Nanobody variants against a ribonuclease P protein component

The target is the protein component of ribonuclease P from Eubacteriales, part of the enzyme that trims precursor tRNA.

Target sequence: MNKAYRLRKNREFQYVYRRGKSSATAHMVLIVAKRRDKGIKIGFSISKKIGCAVVRNRIKRQMREAVRVEIPRIKPGHTLIFVARAPITKMNFGGLQKDMVYLMKRTKVWMEEP

Starting nanobody: QVQLQESGGGSVQAGGSLTLSCAASGYTYSIWAIGWFRQAPGKENEGVAAIYLDIPFTTYADSVKGRFTISRDNAKDTVYLRMNSLKPEDTAIYYCASFLAGTVRTGKPDYWGQGTQVTVSS

Here is the predicted structure of the unmutated complex.
Amino acid sequence: MNKAYRLRKNREFQYVYRRGKSSATAHMVLIVAKRRDKGIKIGFSISKKIGCAVVRNRIKRQMREAVRVEIPRIKPGHTLIFVARAPITKMNFGGLQKDMVYLMKRTKVWMEEP
Amino acid sequence: QVQLQESGGGSVQAGGSLTLSCAASGYTYSIWAIGWFRQAPGKENEGVAAIYLDIPFTTYADSVKGRFTISRDNAKDTVYLRMNSLKPEDTAIYYCASFLAGTVRTGKPDYWGQGTQVTVSS
Repeated sequence: MNKAYRLRKNREFQYVYRRGKSSATAHMVLIVAKRRDKGIKIGFSISKKIGCAVVRNRIKRQMREAVRVEIPRIKPGHTLIFVARAPITKMNFGGLQKDMVYLMKRTKVWMEEP
Repeated sequence: QVQLQESGGGSVQAGGSLTLSCAASGYTYSIWAIGWFRQAPGKENEGVAAIYLDIPFTTYADSVKGRFTISRDNAKDTVYLRMNSLKPEDTAIYYCASFLAGTVRTGKPDYWGQGTQVTVSS
């Protein structure tokens, strides 16, 4: 995933947690908030409850790769945070990607055409 | 199905402290947030504090900031509300409540505890 799309600052995460709309599957939660600009920022929240650092880094890499191909279909001007839930450790890549797309549709940040 | 059980209520003098506990059981993996609400006699129910179980985020009502602390014991599915510097206006029935992740910003918790009385004397 291009570094320009990465959400990095703790303050920006806290803003989305406070103001964002959320939707969930058994495996993850998506929180979305509108931005002042027309950019797209994507963050991941993977609690220590999920596993050790190796496991958490693997899940983060999988989530980044799964969302990367979908970025052209994300409505501009939004910040997205994907929050891992414990059952995510048992998902394959295809299932993880389907959950992400489903959640983007439910939170109305999905575009049928880029 | 989520069950919530409050404990730790009681009577205390103004300036004192109490800690409330909320033990969650049942389908606790489905819980997005646990909050404390209170209702004083003749007043509307109000949110006091909330802790989000899958993200590092807590909220407080302005009236309790700096005095109350919400925390969690991950090993026991238990949430605590430590209440310091209590005032007579903190007197209320305190309820633990849970929000499931699919219940976005409705302001209505999905499951409620039975409530615990907190009384603060002058």

The site spans target strand residues S22 to T25, V29, I31, S45, V83 and A84, helix residues Q14, Y17, R18, K49 and R106, and loop residues S47 and R85. Numbering is sequential along each chain, without an antibody scheme, and all edits are in the binder. Every structure and outcome here is a computed prediction, untested by experiment.

Variant 1. Y29F/I55M is predicted to be a large loss for binding. In the starting design, Y29 in CDR1 makes a backbone hydrogen bond to target R85, and I55 in CDR2 lies against target Y17 and V83. The variant has no reliable pose. Flexible methionine may fit less well than branched isoleucine, but the two edits cannot be separated.

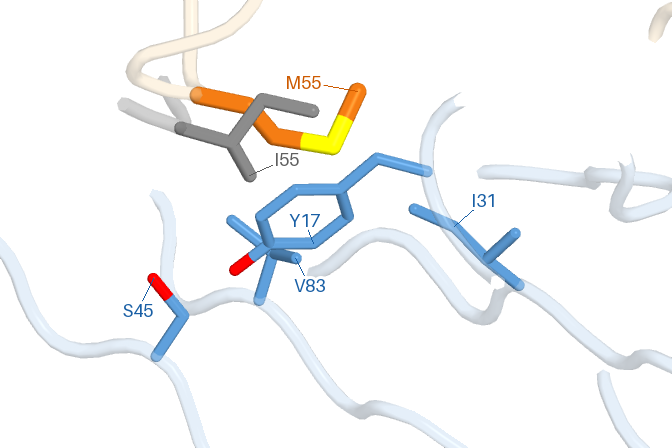
I55M beside target Y17, I31 and V83, with the old side chain gray, the new one orange and target residues blue. These views use one predicted model apiece and draw its polar contacts as dashes; the discussion ignores those that don't recur across predictions.

Variant 2. The model suggests that D54T/F57Y leaves affinity far lower than before. In CDR2, D54 only grazes the target around R85, while F57 rests on target Y17 and R18. Removing a charge and adding a ring hydroxyl leaves the placement uncertain, so no new contacts explain the loss.

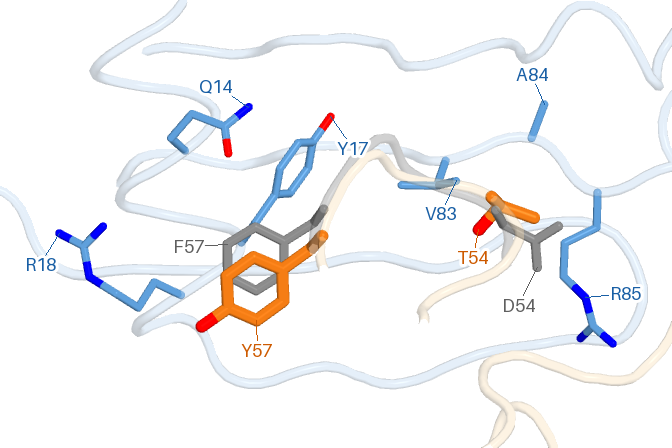
D54T/F57Y with target Y17, R18 and R85.

Variant 3. I55S/F57I yields a binder expected to grip less firmly than the starting design. Both original side chains cover target Y17. Serine and isoleucine offer less nonpolar surface, which may be why no dependable pose emerges.

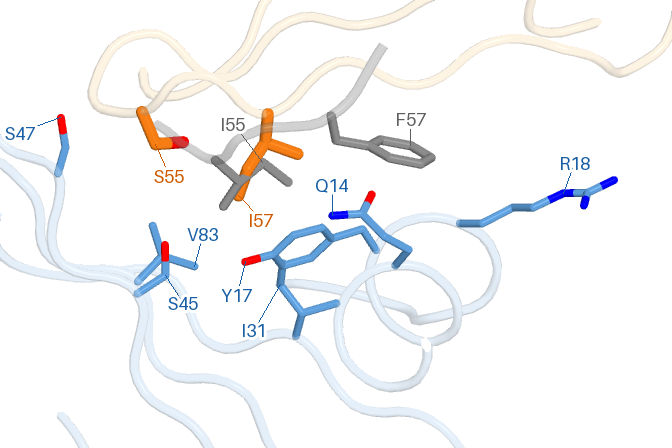
I55S/F57I with target Y17, R18 and V83.

Variant 4. After I31L/I55N/A101F/V104I, the modelled hold is much looser. Binder I31, A101 and V104 have little or no target contact to lose, whereas asparagine puts a polar amide where I55 meets target Y17 and V83. That makes I55N a suspect, although the complex is too uncertain to tell.

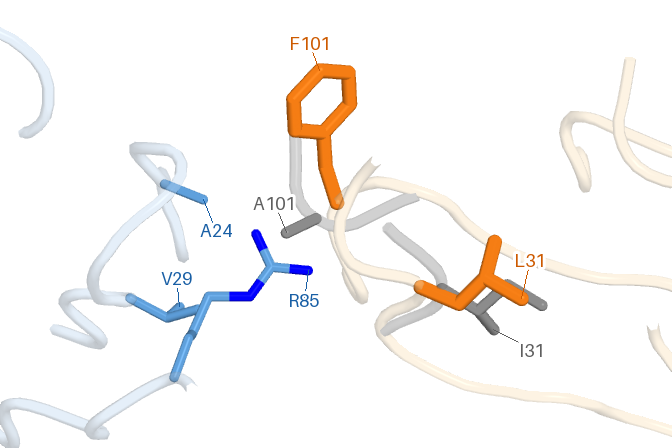
I31L/A101F overlaid on the earlier design's pose, with target A24, V29 and R85.

Variant 5. For R105N, the computed outcome is positive for binding. In CDR3, arginine hydrogen-bonds to the backbone of target G20, while the shorter, neutral asparagine lies against target K21. The edit alone accounts for the gain, though this exchange of contacts does not clearly explain it. The variant becomes the best design so far.

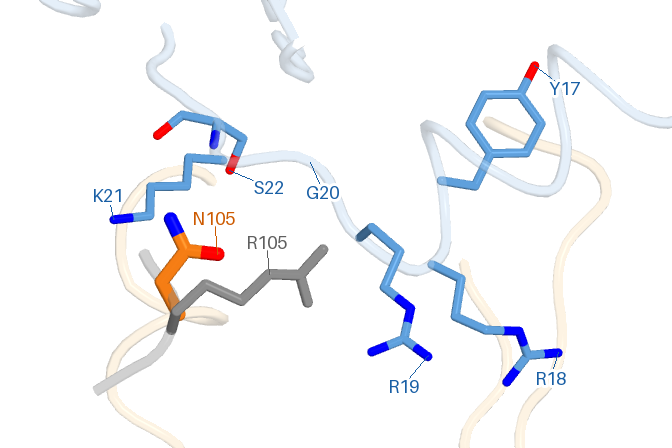
R105N with target G20, K21 and S22.

Variant 6. S30D/I55D is predicted to fall far short of the best design so far. S30 in CDR1 makes a backbone hydrogen bond to target R85, and I55 covers target Y17 and V83. No trustworthy pose remains, plausibly because a carboxylate is costly to bury against those largely nonpolar residues.

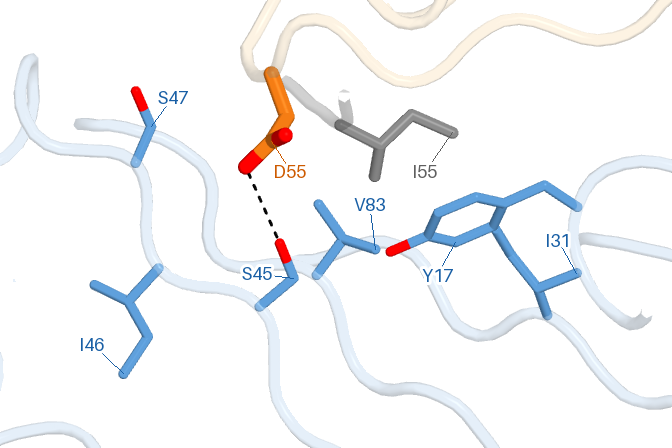
I55D with target Y17, I31 and V83.

Variant 7. D54E/T103S is a predicted gain for binding. D54, which by now forms a salt bridge with target K49, gives way to a longer glutamate that lies along target R85 and pairs with its charge. Binder A101 also gains a backbone hydrogen bond to target S22. Position 103 makes no lasting contact either way, so the acid's added reach is the likelier cause. Both edits are carried forward.

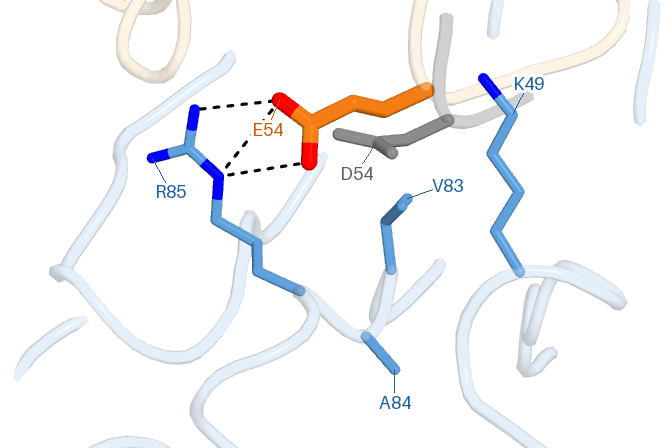
D54E with target K49 and R85.

Variant 8. The model suggests that Y29T/I55F lowers affinity sharply. Y29 now only brushes target R85, while I55 still sits on target Y17 and V83. The variant cannot be placed with confidence. If I55F is responsible, shape matters here as well as hydrophobicity.

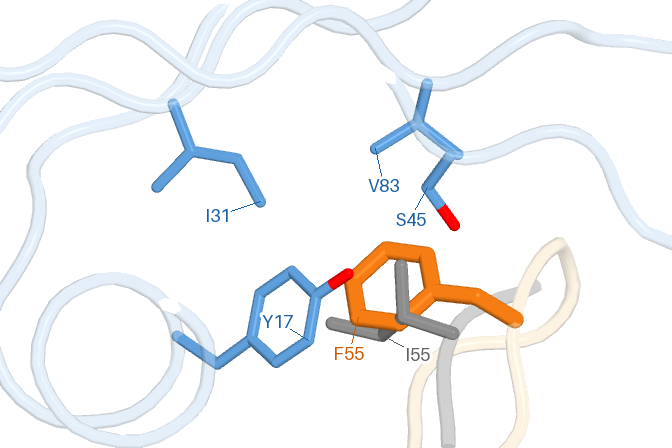
I55F with target Y17, I31 and V83.

Variant 9. S30D/F99L/G102S/N105R yields a binder expected to grip more firmly than the best design so far. D30 turns a glancing contact with target R85 into a salt bridge, while L99 and S102 make no steady contact. The restored R105 lies on target S23 and R106, despite the like charge, and binder V104 settles on target S22 and S23.

Lost are the contacts of N105 with target K21 and S22, of W32 with target I31 and of A101 with target S22, along with E54's salt bridge to target R85. No single edit can be credited, and all four are kept. The tolerance of D30 here points to I55D as the problem in variant 6.

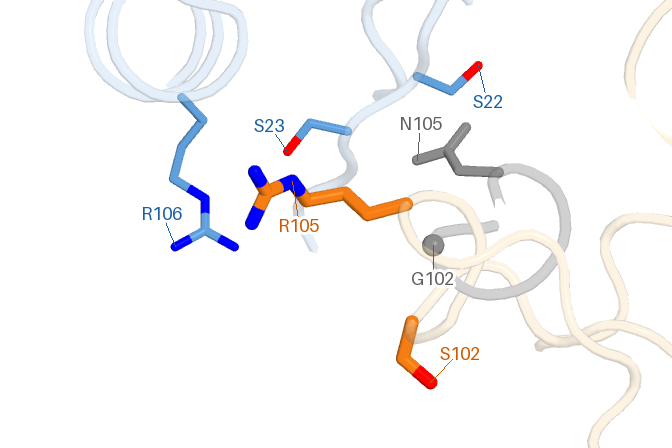
G102S/N105R with target S22, S23 and R106, the earlier binder overlaid on the variant's pose.

Variant 10. After Y29E/I55F/P56D/F57Y, the predicted hold is far weaker. Y29 is peripheral, but I55, P56 and F57 all lie against target Y17, and P56 makes a backbone hydrogen bond to target Q14. Replacing all three probably disrupts the fit of CDR2, and no credible pose is found.

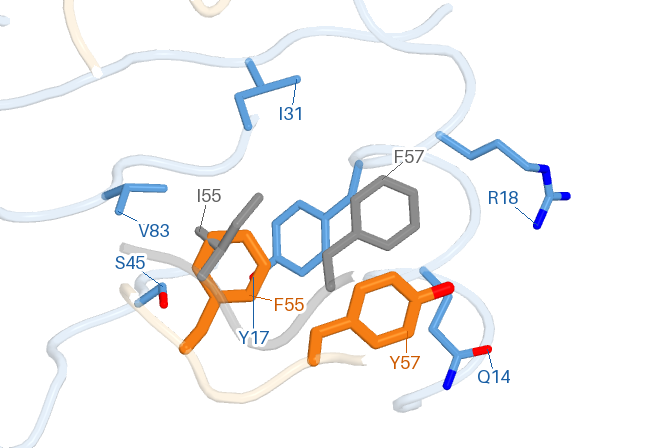
I55F/F57Y with target Q14, Y17, R18 and V83.

Variant 11. For D30F/W32F/V104Y/R105L, the computed outcome is strongly negative. F30 gives up the salt bridge to target R85, although E54 regains one. The smaller ring of F32 keeps target V29 but loses V83. Y104 lies on target Y17, S22 and I31 and hydrogen-bonds to the Y17 backbone, while L105 moves to target R19. These new contacts apparently fail to replace the old.

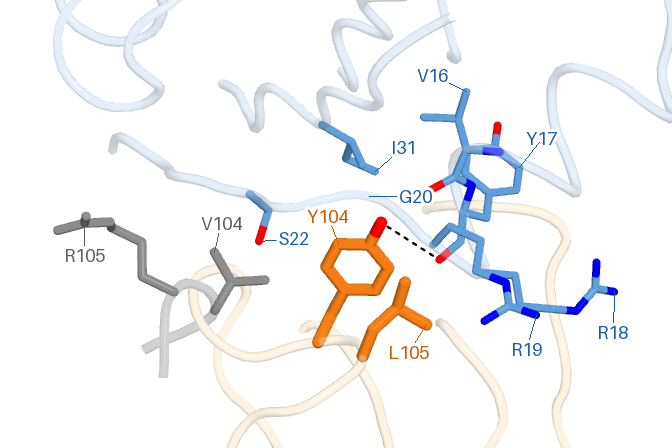
V104Y/R105L with target Y17, R19, S22 and I31, the earlier binder overlaid on the variant's pose.

Variant 12. D30T/E54Y is predicted to perform much worse than the best design so far. The salt bridges from D30 to target R85 and from E54 to target K49 both disappear. T30 scarcely reaches R85, while Y54 lies against target K49, I50 and R85 and makes a backbone hydrogen bond to target S45. This basic patch seems to reward charge pairing more than extra packing.

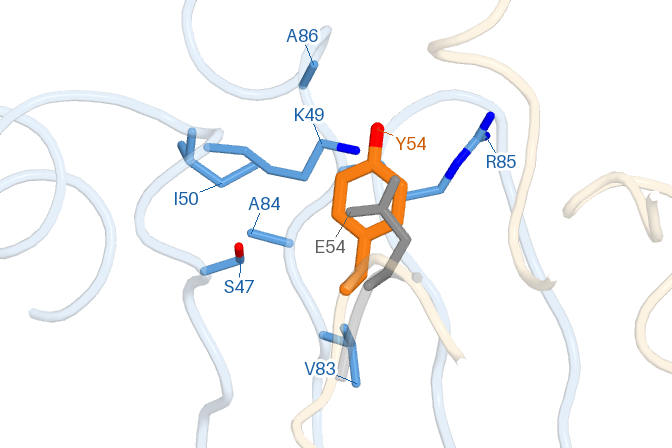
E54Y with target K49, I50 and R85.

Variant 13. Y29A/A101L is a gain for predicted binding. Binder position 29 makes only marginal contact before and after. In CDR3, leucine rests on target A24 and R85, which alanine hardly reaches, and E54 again lies along R85 and forms a salt bridge with it. Filling that space plausibly helps, although Y29A may contribute. Both edits are carried forward.

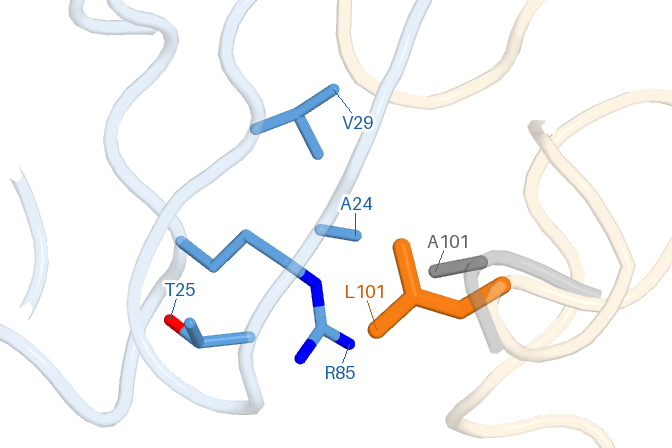
A101L with target A24, V29 and R85.

Variant 14. The model suggests that A29V/W32D/I55D/L101R leaves affinity far below that of the best design so far. Beyond the peripheral A29V, three nonpolar anchors become charged: W32 on target V29 and V83, I55 on target Y17 and V83, and L101 on target A24 and R85. Buried charge and repulsion from R85 could each explain why no reliable pose results.

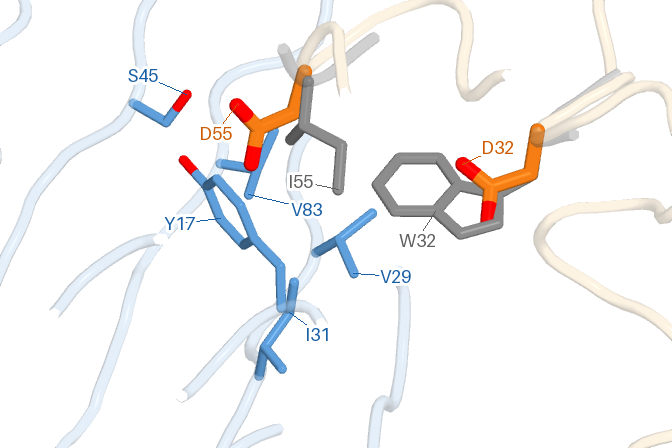
W32D/I55D overlaid on the earlier design's pose, with target Y17, V29 and V83.

Variant 15. F57L/V104K yields a binder expected to grip much less firmly. It removes the ring lying on target Y17 and R18, and replaces the valine on target S22 and S23 with a positive charge near a basic surface. The placement becomes uncertain, and either edit could be responsible.

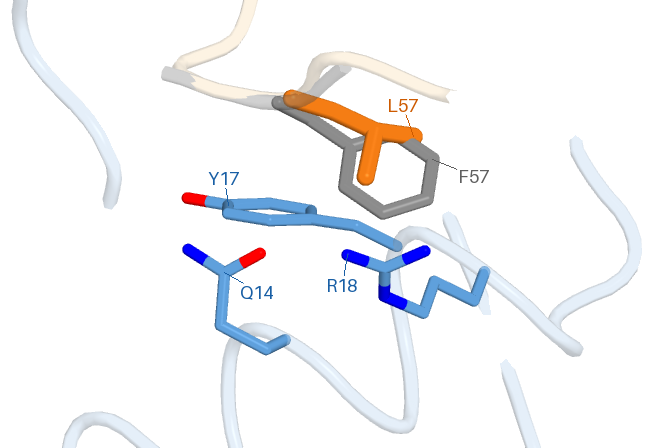
F57L with target Q14, Y17 and R18.

Variant 16. After L53D/T59R, the modelled hold is looser. In CDR2, D53 forms a salt bridge with target K49, which leucine only skims. R59, like the threonine before it, makes little contact but brings positive charge toward target R18. Repulsion is possible, yet the contacts do not settle why the variant loses despite its added salt bridge.

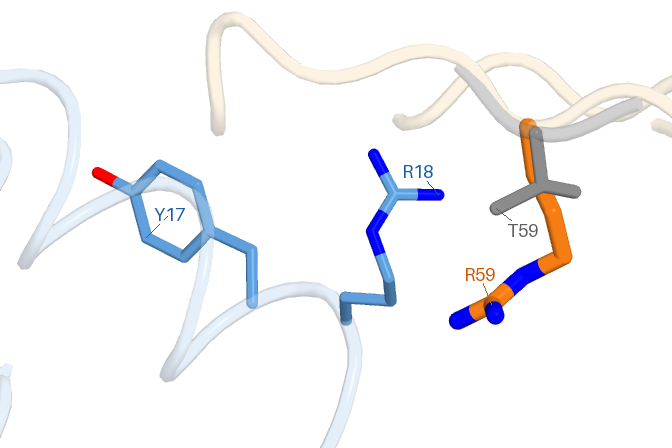
T59R with target Y17 and R18.

Variant 17. For W32P/L53I/F57Y/V104I, the computed outcome is heavily negative. The binder shifts, P32 loses tryptophan's contacts with target V29 and V83, and I104 leaves target S22 and S23. I53 makes no steady contact, and binder R105 comes off target R106. Y57 keeps target Y17 and R18 and adds Q14, so the losses elsewhere are the likelier cause.

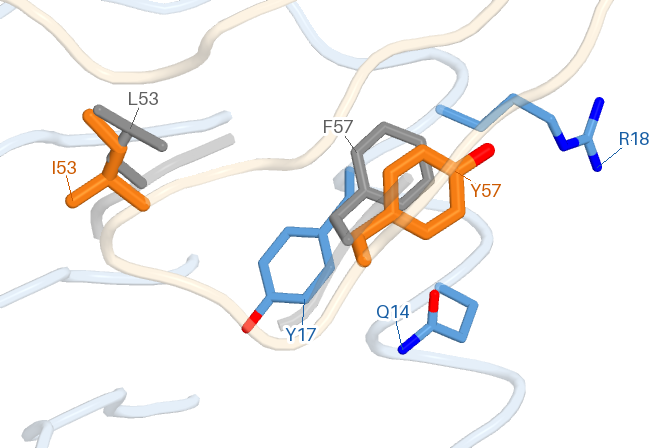
L53I/F57Y with target Q14, Y17 and R18.

Variant 18. L53N/F57L is predicted to trail the best design so far by a wide margin. N53 gains a backbone hydrogen bond to target K49, and L57 still touches target Y17 and R18. The contacts alone do not explain the drop, though leucine may be a poor substitute for a flat ring against tyrosine and arginine.

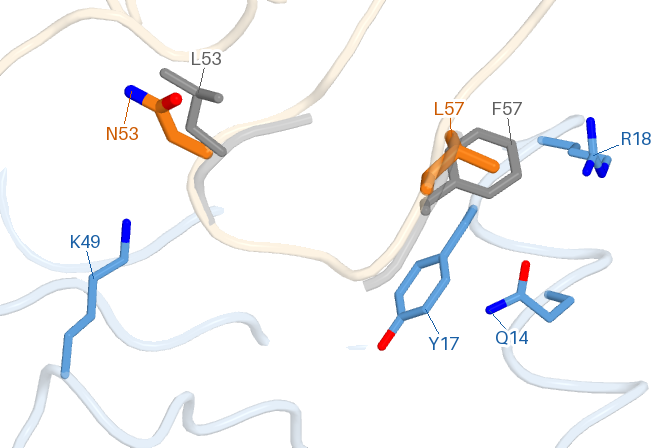
L53N/F57L with target Y17, R18 and K49.

The best design overall is variant 13, which has a confidently modelled interface and is predicted to bind far better than the start. It carries Y29A/S30D/D54E/F99L/A101L/G102S/T103S, with position 105 back at arginine.

Final sequence: QVQLQESGGGSVQAGGSLTLSCAASGYTADIWAIGWFRQAPGKENEGVAAIYLEIPFTTYADSVKGRFTISRDNAKDTVYLRMNSLKPEDTAIYYCASLLLSSVRTGKPDYWGQGTQVTVSS

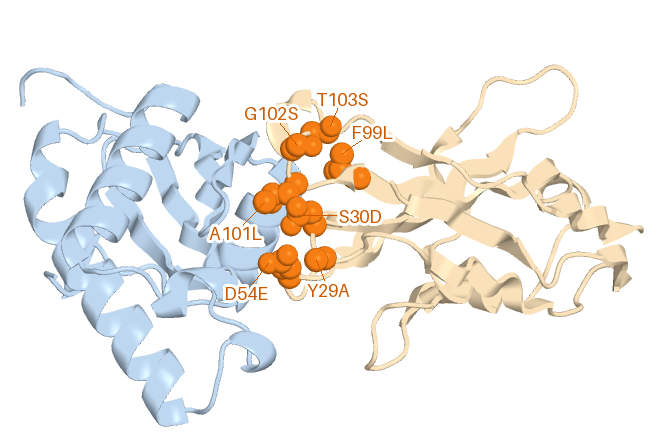
The final complex, with the target pale blue, the binder pale orange and side chains that differ from the start as orange spheres.

The predictions favor a nonpolar core on this target: binder W32 on target V29 and V83, I55 on target Y17 and V83, and P56 and F57 over the helix bearing Q14, Y17 and R18. Every variant that replaces one of these fares worse, though always with other edits present. Around the core, the predictions favor acids at binder positions 30 and 54 facing target R85, leucine at 101 against target A24 and R85, and valine at 104 on target S22 and S23. Binder position 105 accepts asparagine or arginine, depending on context. The predictions argue against charged, polar or reshaped side chains in the core, against removing both acids, and against assuming that an extra contact at the edge raises predicted affinity.